Engineer: The target is a type II toxin-antitoxin system HicB family antitoxin from Mesorhizobium.

Target sequence: MAAERGSLICHGFRTAIDEEGMRATRYVPLINGHTGSWRVWFPDVPSFVAVGPTAADALRDAFGAVADRLDYCEAEDLPAPDPRTIDELLDDPEVKVHLSVGAKLVEM

Starting nanobody: QVQLQESGGGLVQAGGSLRLSCAASGSIGPIYQMGWYRQAPGKQRELVAHSFDDGSTEYADSVKGRFTISRDNAKNTVYLQMNSLKPEDTAVYYCNAAIERTPTIYYAYWGQGTQVTVSS

Backbone model:
């Protein structure tokens, strides 16, 4: 199990995220998909999924959507969602279900 | 403005079958995903099955081989055929859908739930 941690985490996505989206990188996303249809969502920022033809496209759009959510929270004086670490997310039963069907956590 | 309505729940004996339906209505953009979750008393809500717009599916291990998800895109409706039911399948079953609100961003919508009770 500990030796299999690396298969549950994706690394190395670079430059998919514009400067506005960089504010959102404190949140760890889940990714799953196949050629032409990649999806990205956030355990700690629920309610939406970004879908794109490549993993990089889906990641860029997903972080942009979180940034928009953070702008909304600030404008409405609402608290931002609390981000969890990868280690905390690996222990979440709901995250484990997604990992069991092929999703991976993305370490930026 | 978007509504999801489940139907087909009820009481059934162990070993029996049941078919759930969920129709999405209202101002609906493209639907990326429809699926089923369930929640038993005192437990967290768990994924049962997803059906994606490309026809692919996902199932929880506990239901593989017994449950089948299918989707009628023309009716914006998802179905869950539940065979070989067990008492541990007893739960409120919730329909869920990921629907596009802005380009490439799909938002989750949930139904009210339908009770499934499997007696021994």

Analyst: All structures and outcomes here are model predictions, not experimental results.

Engineer: Numbering each chain sequentially, the first trial puts asparagine in place of Thr104 and histidine in place of Ile105, in the binder's CDR3. What happens?

Analyst: The pair is predicted to be harmful. Neither the starting nanobody nor the variant has a reliable placement on the target, so contacts cannot say why.

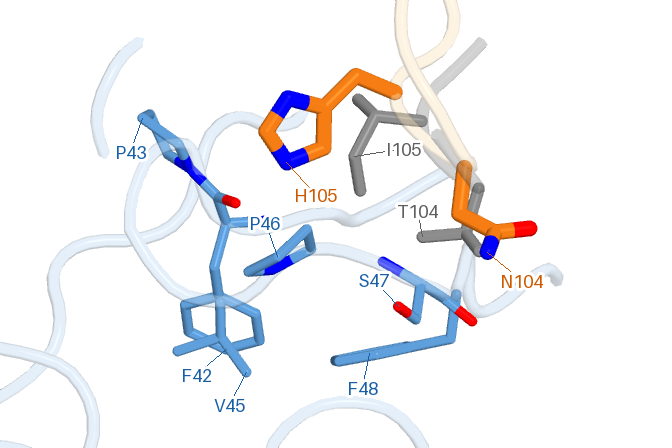
Asparagine and histidine in place of binder Thr104 and Ile105 near target Phe42, Pro46 and Phe48, with the overlaid old side chains gray, new ones orange and target residues blue. Only one of the repeated predictions is pictured each time, with dashes for its possible hydrogen bonds; the text counts only contacts that most of the models share.

Engineer: What about leucine in place of Tyr106, also in CDR3?

Analyst: That is predicted to be harmful. An aromatic ring is lost, but with both poses uncertain, its role is unclear.

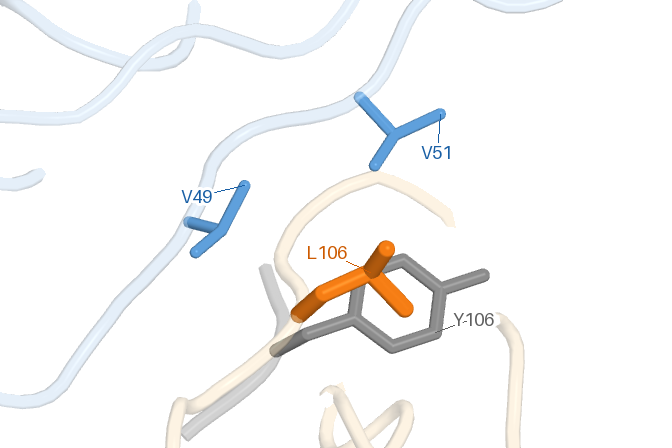
Leucine in place of binder Tyr106, beside target Val49 and Val51.

Engineer: And histidine in place of Tyr32 in CDR1, with isoleucine in place of Ala98 in CDR3?

Analyst: Together they are predicted to be harmful. No dependable pose emerges, and neither mutation can be blamed alone.

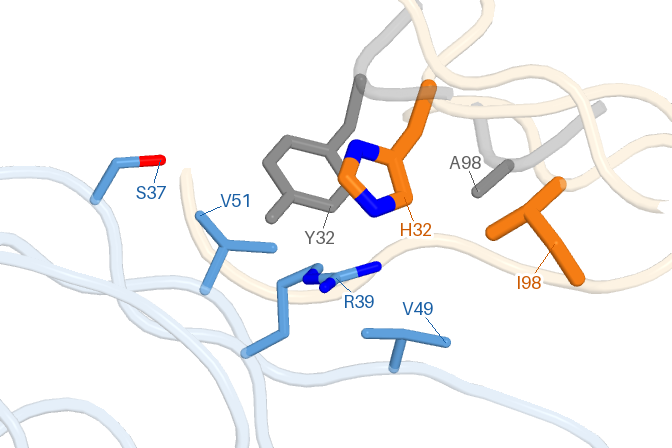
Histidine and isoleucine in place of binder Tyr32 and Ala98, with target Ser37, Arg39, Val49 and Val51.

Engineer: Suppose the binder has tyrosine in place of Ile105 and valine in place of Tyr106.

Analyst: The prediction is harmful again. This effectively moves the aromatic ring back one position, and the placement remains unresolved.

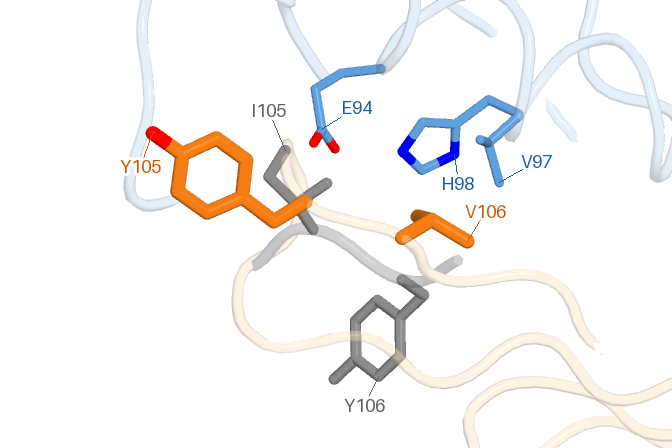
Tyrosine and valine in place of binder Ile105 and Tyr106, overlaid near target Glu94, Val97 and His98.

Engineer: How about tyrosine in place of Glu58 in CDR2, plus alanine in place of Tyr106?

Analyst: This combination is expected to be harmful. It removes both a negative charge and a CDR3 ring, with no trustworthy contacts to interpret.

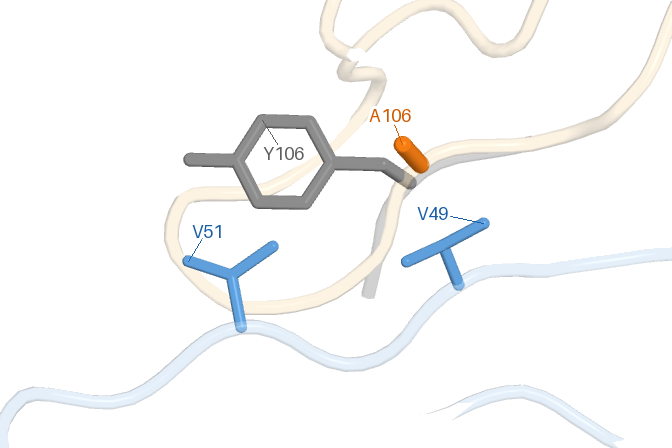
Alanine in place of binder Tyr106, near target Val49 and Val51.

Engineer: What does aspartate in place of the binder's Tyr106 do?

Analyst: It too is predicted to be harmful, and the pose is too uncertain to explain it. The starting sequence remains the working design.

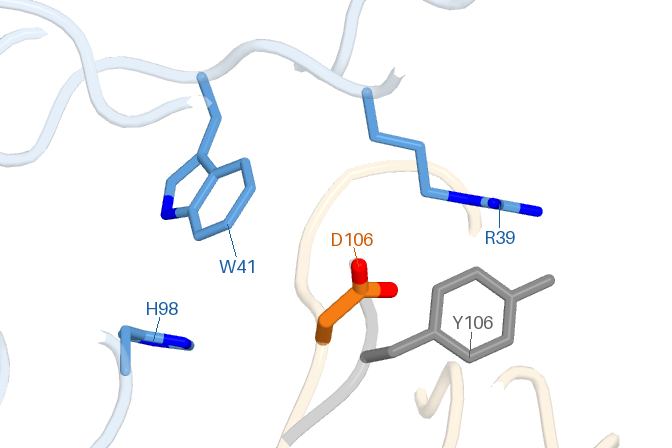
Aspartate in place of binder Tyr106, overlaid near target Arg39, Trp41 and His98.

Engineer: And serine in place of Pro103 in CDR3?

Analyst: Serine is predicted to be helpful and enters the working design. The binder now has a credible pose, although Ser103 makes no lasting contact with the target. Proline restricts the backbone, so removing it may let neighboring residues line up with the target.

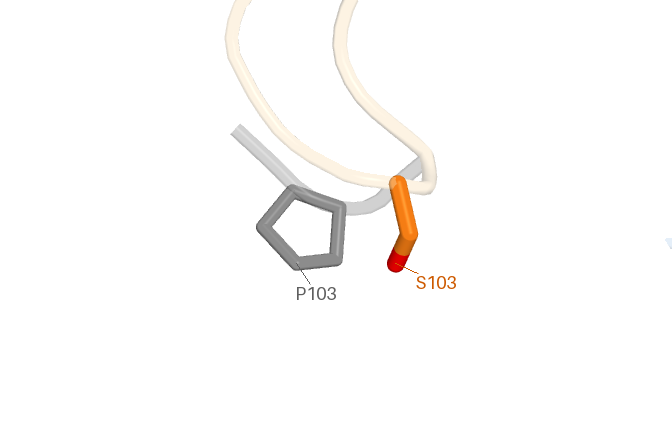
Serine in place of binder Pro103, with no target residue close enough to draw.

Engineer: The next trial puts glycine in place of Arg101 and serine in place of Thr104, in the same loop.

Analyst: These are predicted to be very helpful, and both are kept. Binder position 101 has no persistent contact before or after. Ser104, like the threonine, forms a backbone-to-backbone hydrogen bond with target Val51 and a hydrogen bond to target Asp61. The contacts therefore don't explain the gain. Smaller residues might ease the loop into position, but neither mutation can be credited separately.

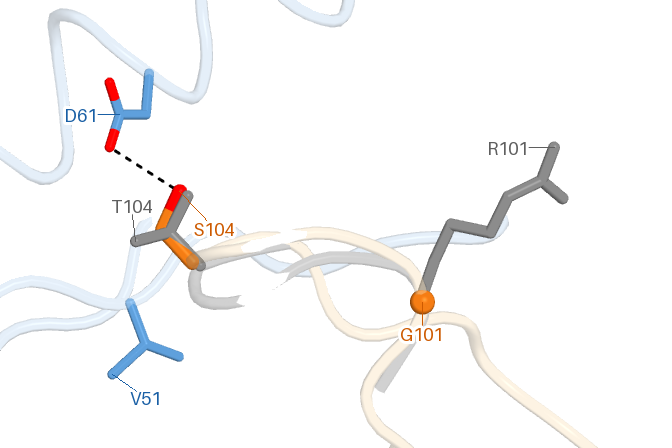
Glycine and serine in place of binder Arg101 and Thr104, with target Val51 and Asp61.

Engineer: How does leucine in place of Tyr106 fare in this working design?

Analyst: Here it is predicted to be very harmful. Tyr106 hydrogen-bonds through its backbone to that of target Val49 and rests against target Val51. With leucine, the binder loses its defined pose. Leucine could make the same backbone bond, which suggests that the tyrosine side chain matters.

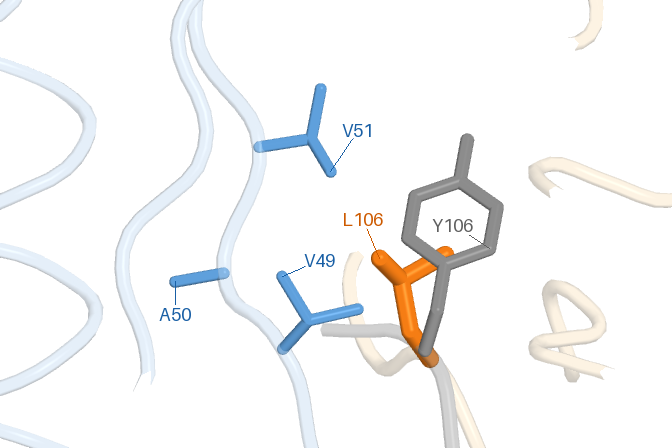
Leucine in place of binder Tyr106, laid onto the earlier pose beside target Val49, Ala50 and Val51.

Engineer: What about phenylalanine in place of the binder's Tyr32?

Analyst: That mutation is predicted to be harmful. Tyr32 hydrogen-bonds to target Arg39 and lies against both it and target Val51. The variant sits differently, with Phe32 meeting target Ile31, Trp38, Leu59 and Val106. Only a hydroxyl is removed, so that group may help select the original pose.

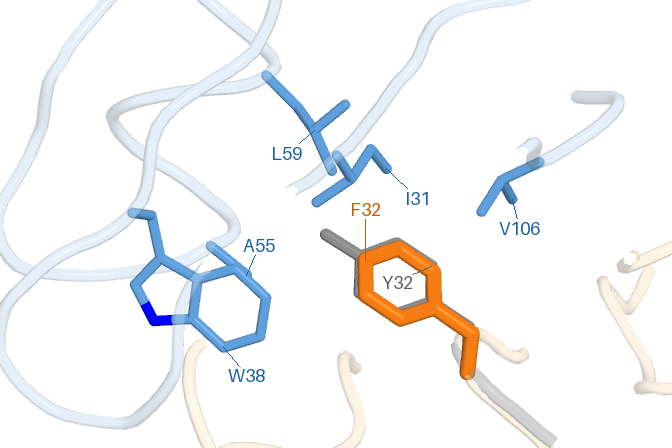
Phenylalanine in place of binder Tyr32, overlaid near target Ile31, Trp38, Leu59 and Val106.

Engineer: And glutamine in place of the binder's Glu58?

Analyst: The predicted effect is very harmful. Glu58 forms a salt bridge with target Arg39, hydrogen-bonds to target Asn32 and touches target Val101. Glutamine leaves no reliable pose. It is similar in size but neutral, so the lost charge pairing is the likely cause.

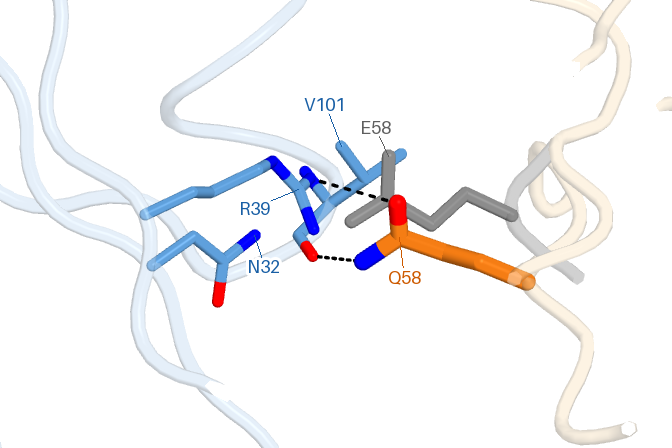
Glutamine in place of binder Glu58, with target Asn32, Arg39 and Val101.

Engineer: What happens with isoleucine in place of the binder's Tyr106?

Analyst: Isoleucine is predicted to be very harmful. The pose that put tyrosine against target Val49 and Val51 gives way to an uncertain one. Isoleucine generally suits strands, so being hydrophobic and strand-friendly seems insufficient here.

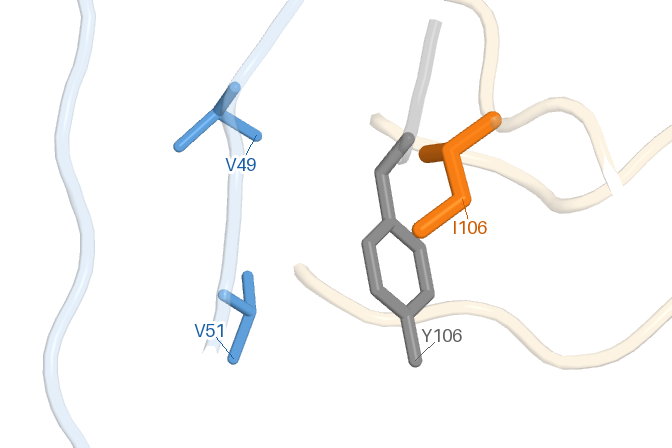
Isoleucine in place of binder Tyr106, laid onto the earlier pose beside target Val49 and Val51.

Engineer: And leucine in place of Tyr32 in CDR1?

Analyst: It is expected to be very harmful. The binder shifts, trading this position's contacts with target Arg39 and Val51 for target Ile31 and Val106. Leucine lacks the ring as well as the hydroxyl, which may be why it costs more than phenylalanine.

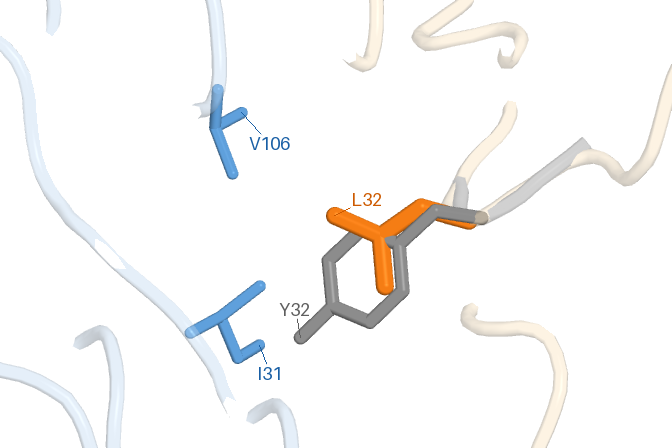
Leucine in place of binder Tyr32, overlaid near target Ile31 and Val106.

Engineer: In CDR2, what does histidine in place of Tyr59 do?

Analyst: It is predicted to be helpful, and the working design takes it on. Both residues only graze target Val101, so the contacts offer no explanation.

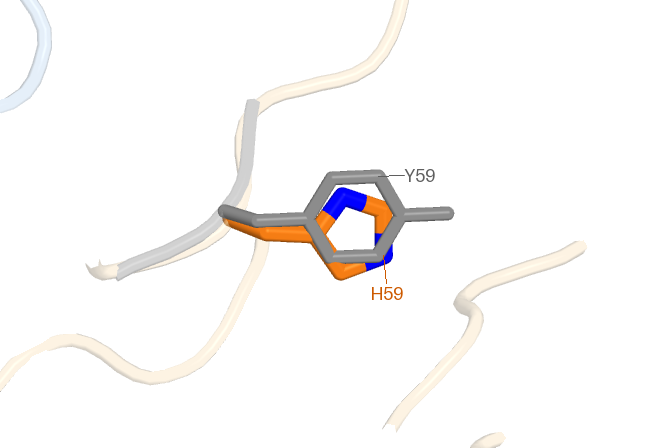
Histidine in place of binder Tyr59, with no target residue near enough to show.

Engineer: And histidine in place of Ser104 in CDR3?

Analyst: This one is predicted to be harmful. The hydrogen bonds to target Val51 and Asp61 survive, but the close packing that serine now makes against Asp61 disappears. Binder framework residues Tyr37 and Leu47 also lose contact with target His98. The bulkier ring may nudge the binder enough to loosen that separate patch.

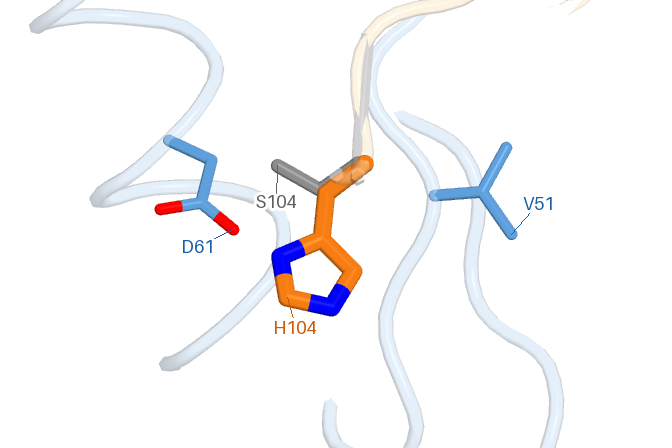
Histidine in place of binder Ser104, beside target Val51 and Asp61.

Engineer: How about tryptophan in place of the binder's Tyr32?

Analyst: Tryptophan comes out as very harmful in the prediction. Tyrosine nestles against target Arg39 and Val51, whereas the variant cannot be placed reliably. The double ring may be too large for that space.

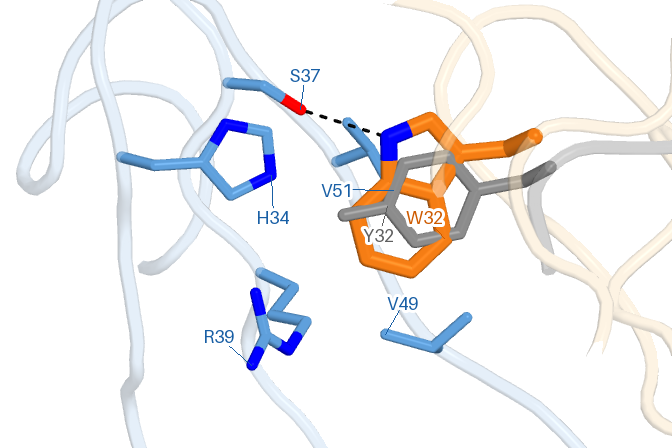
Tryptophan in place of binder Tyr32, with target His34, Ser37, Arg39, Val49 and Val51.

Engineer: What about histidine in place of Ala108 in CDR3?

Analyst: That is predicted to be helpful and is carried forward. His108 keeps alanine's backbone hydrogen bond and packing with target Ser47, and also reaches target Phe48. Added contact with that aromatic residue plausibly accounts for the gain.

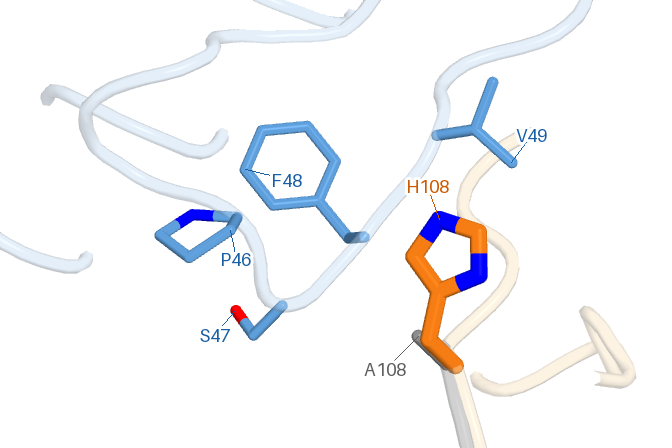
Histidine in place of binder Ala108, with target Pro46, Ser47, Phe48 and Val49.

Engineer: And proline in place of the binder's Tyr106?

Analyst: Proline is predicted to be very harmful, leaving no dependable pose. It removes the tyrosine that lay against target Val51. It also lacks a backbone amide hydrogen and fits strands poorly, so it probably disrupts the pairing with target Val49.

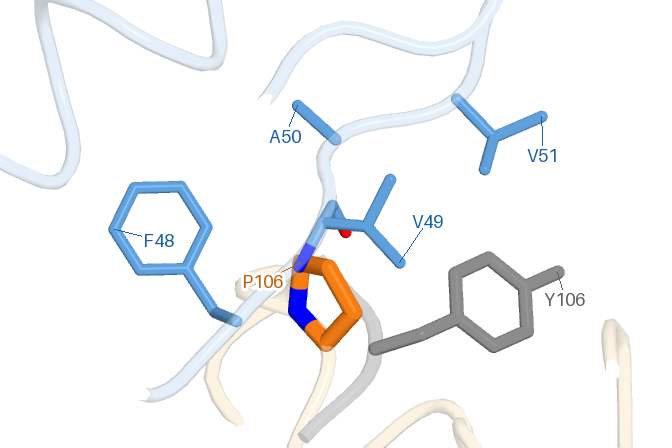
Proline in place of binder Tyr106, laid onto the earlier pose beside target Phe48, Val49, Ala50 and Val51.

Engineer: Which design is best overall?

Analyst: The one carrying Gly101, Ser103, Ser104, His59 and His108. It is predicted to be far better than the start, with a confidently modelled interface.

Final sequence: QVQLQESGGGLVQAGGSLRLSCAASGSIGPIYQMGWYRQAPGKQRELVAHSFDDGSTEHADSVKGRFTISRDNAKNTVYLQMNSLKPEDTAVYYCNAAIEGTSSIYYHYWGQGTQVTVSS

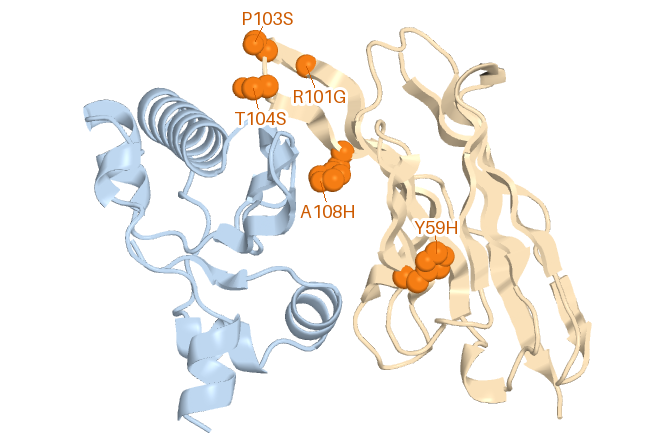
The final complex, with the target pale blue, the binder pale orange and side chains that differ from the start as orange spheres.

Engineer: What does this target want from a binder?

Analyst: The predictions favor a CDR3 that pairs backbone to backbone with a target strand and its adjoining loop: binder Ser104, Tyr106 and His108 with target Val51, Val49 and Ser47, respectively. They prefer a small polar residue at 104, tyrosine at 106 and histidine over alanine at 108. Between these, binder Ile105 and Tyr107 supply hydrophobic contact with target Phe48.

Around target Arg39, they favor tyrosine at binder position 32 and a negative charge at 58, with binder Phe52 packing alongside. Binder Asp54 hydrogen-bonds to target His34, while framework Tyr37, Gln44 and Leu47 meet the target helix bearing Pro93, Val97 and His98, though no trial varies these supporting residues.

The predictions disfavor proline at binder positions 103 and 106, aliphatic substitutes for either key tyrosine, phenylalanine or tryptophan at 32, a bulky residue at 104, and neutralizing Glu58.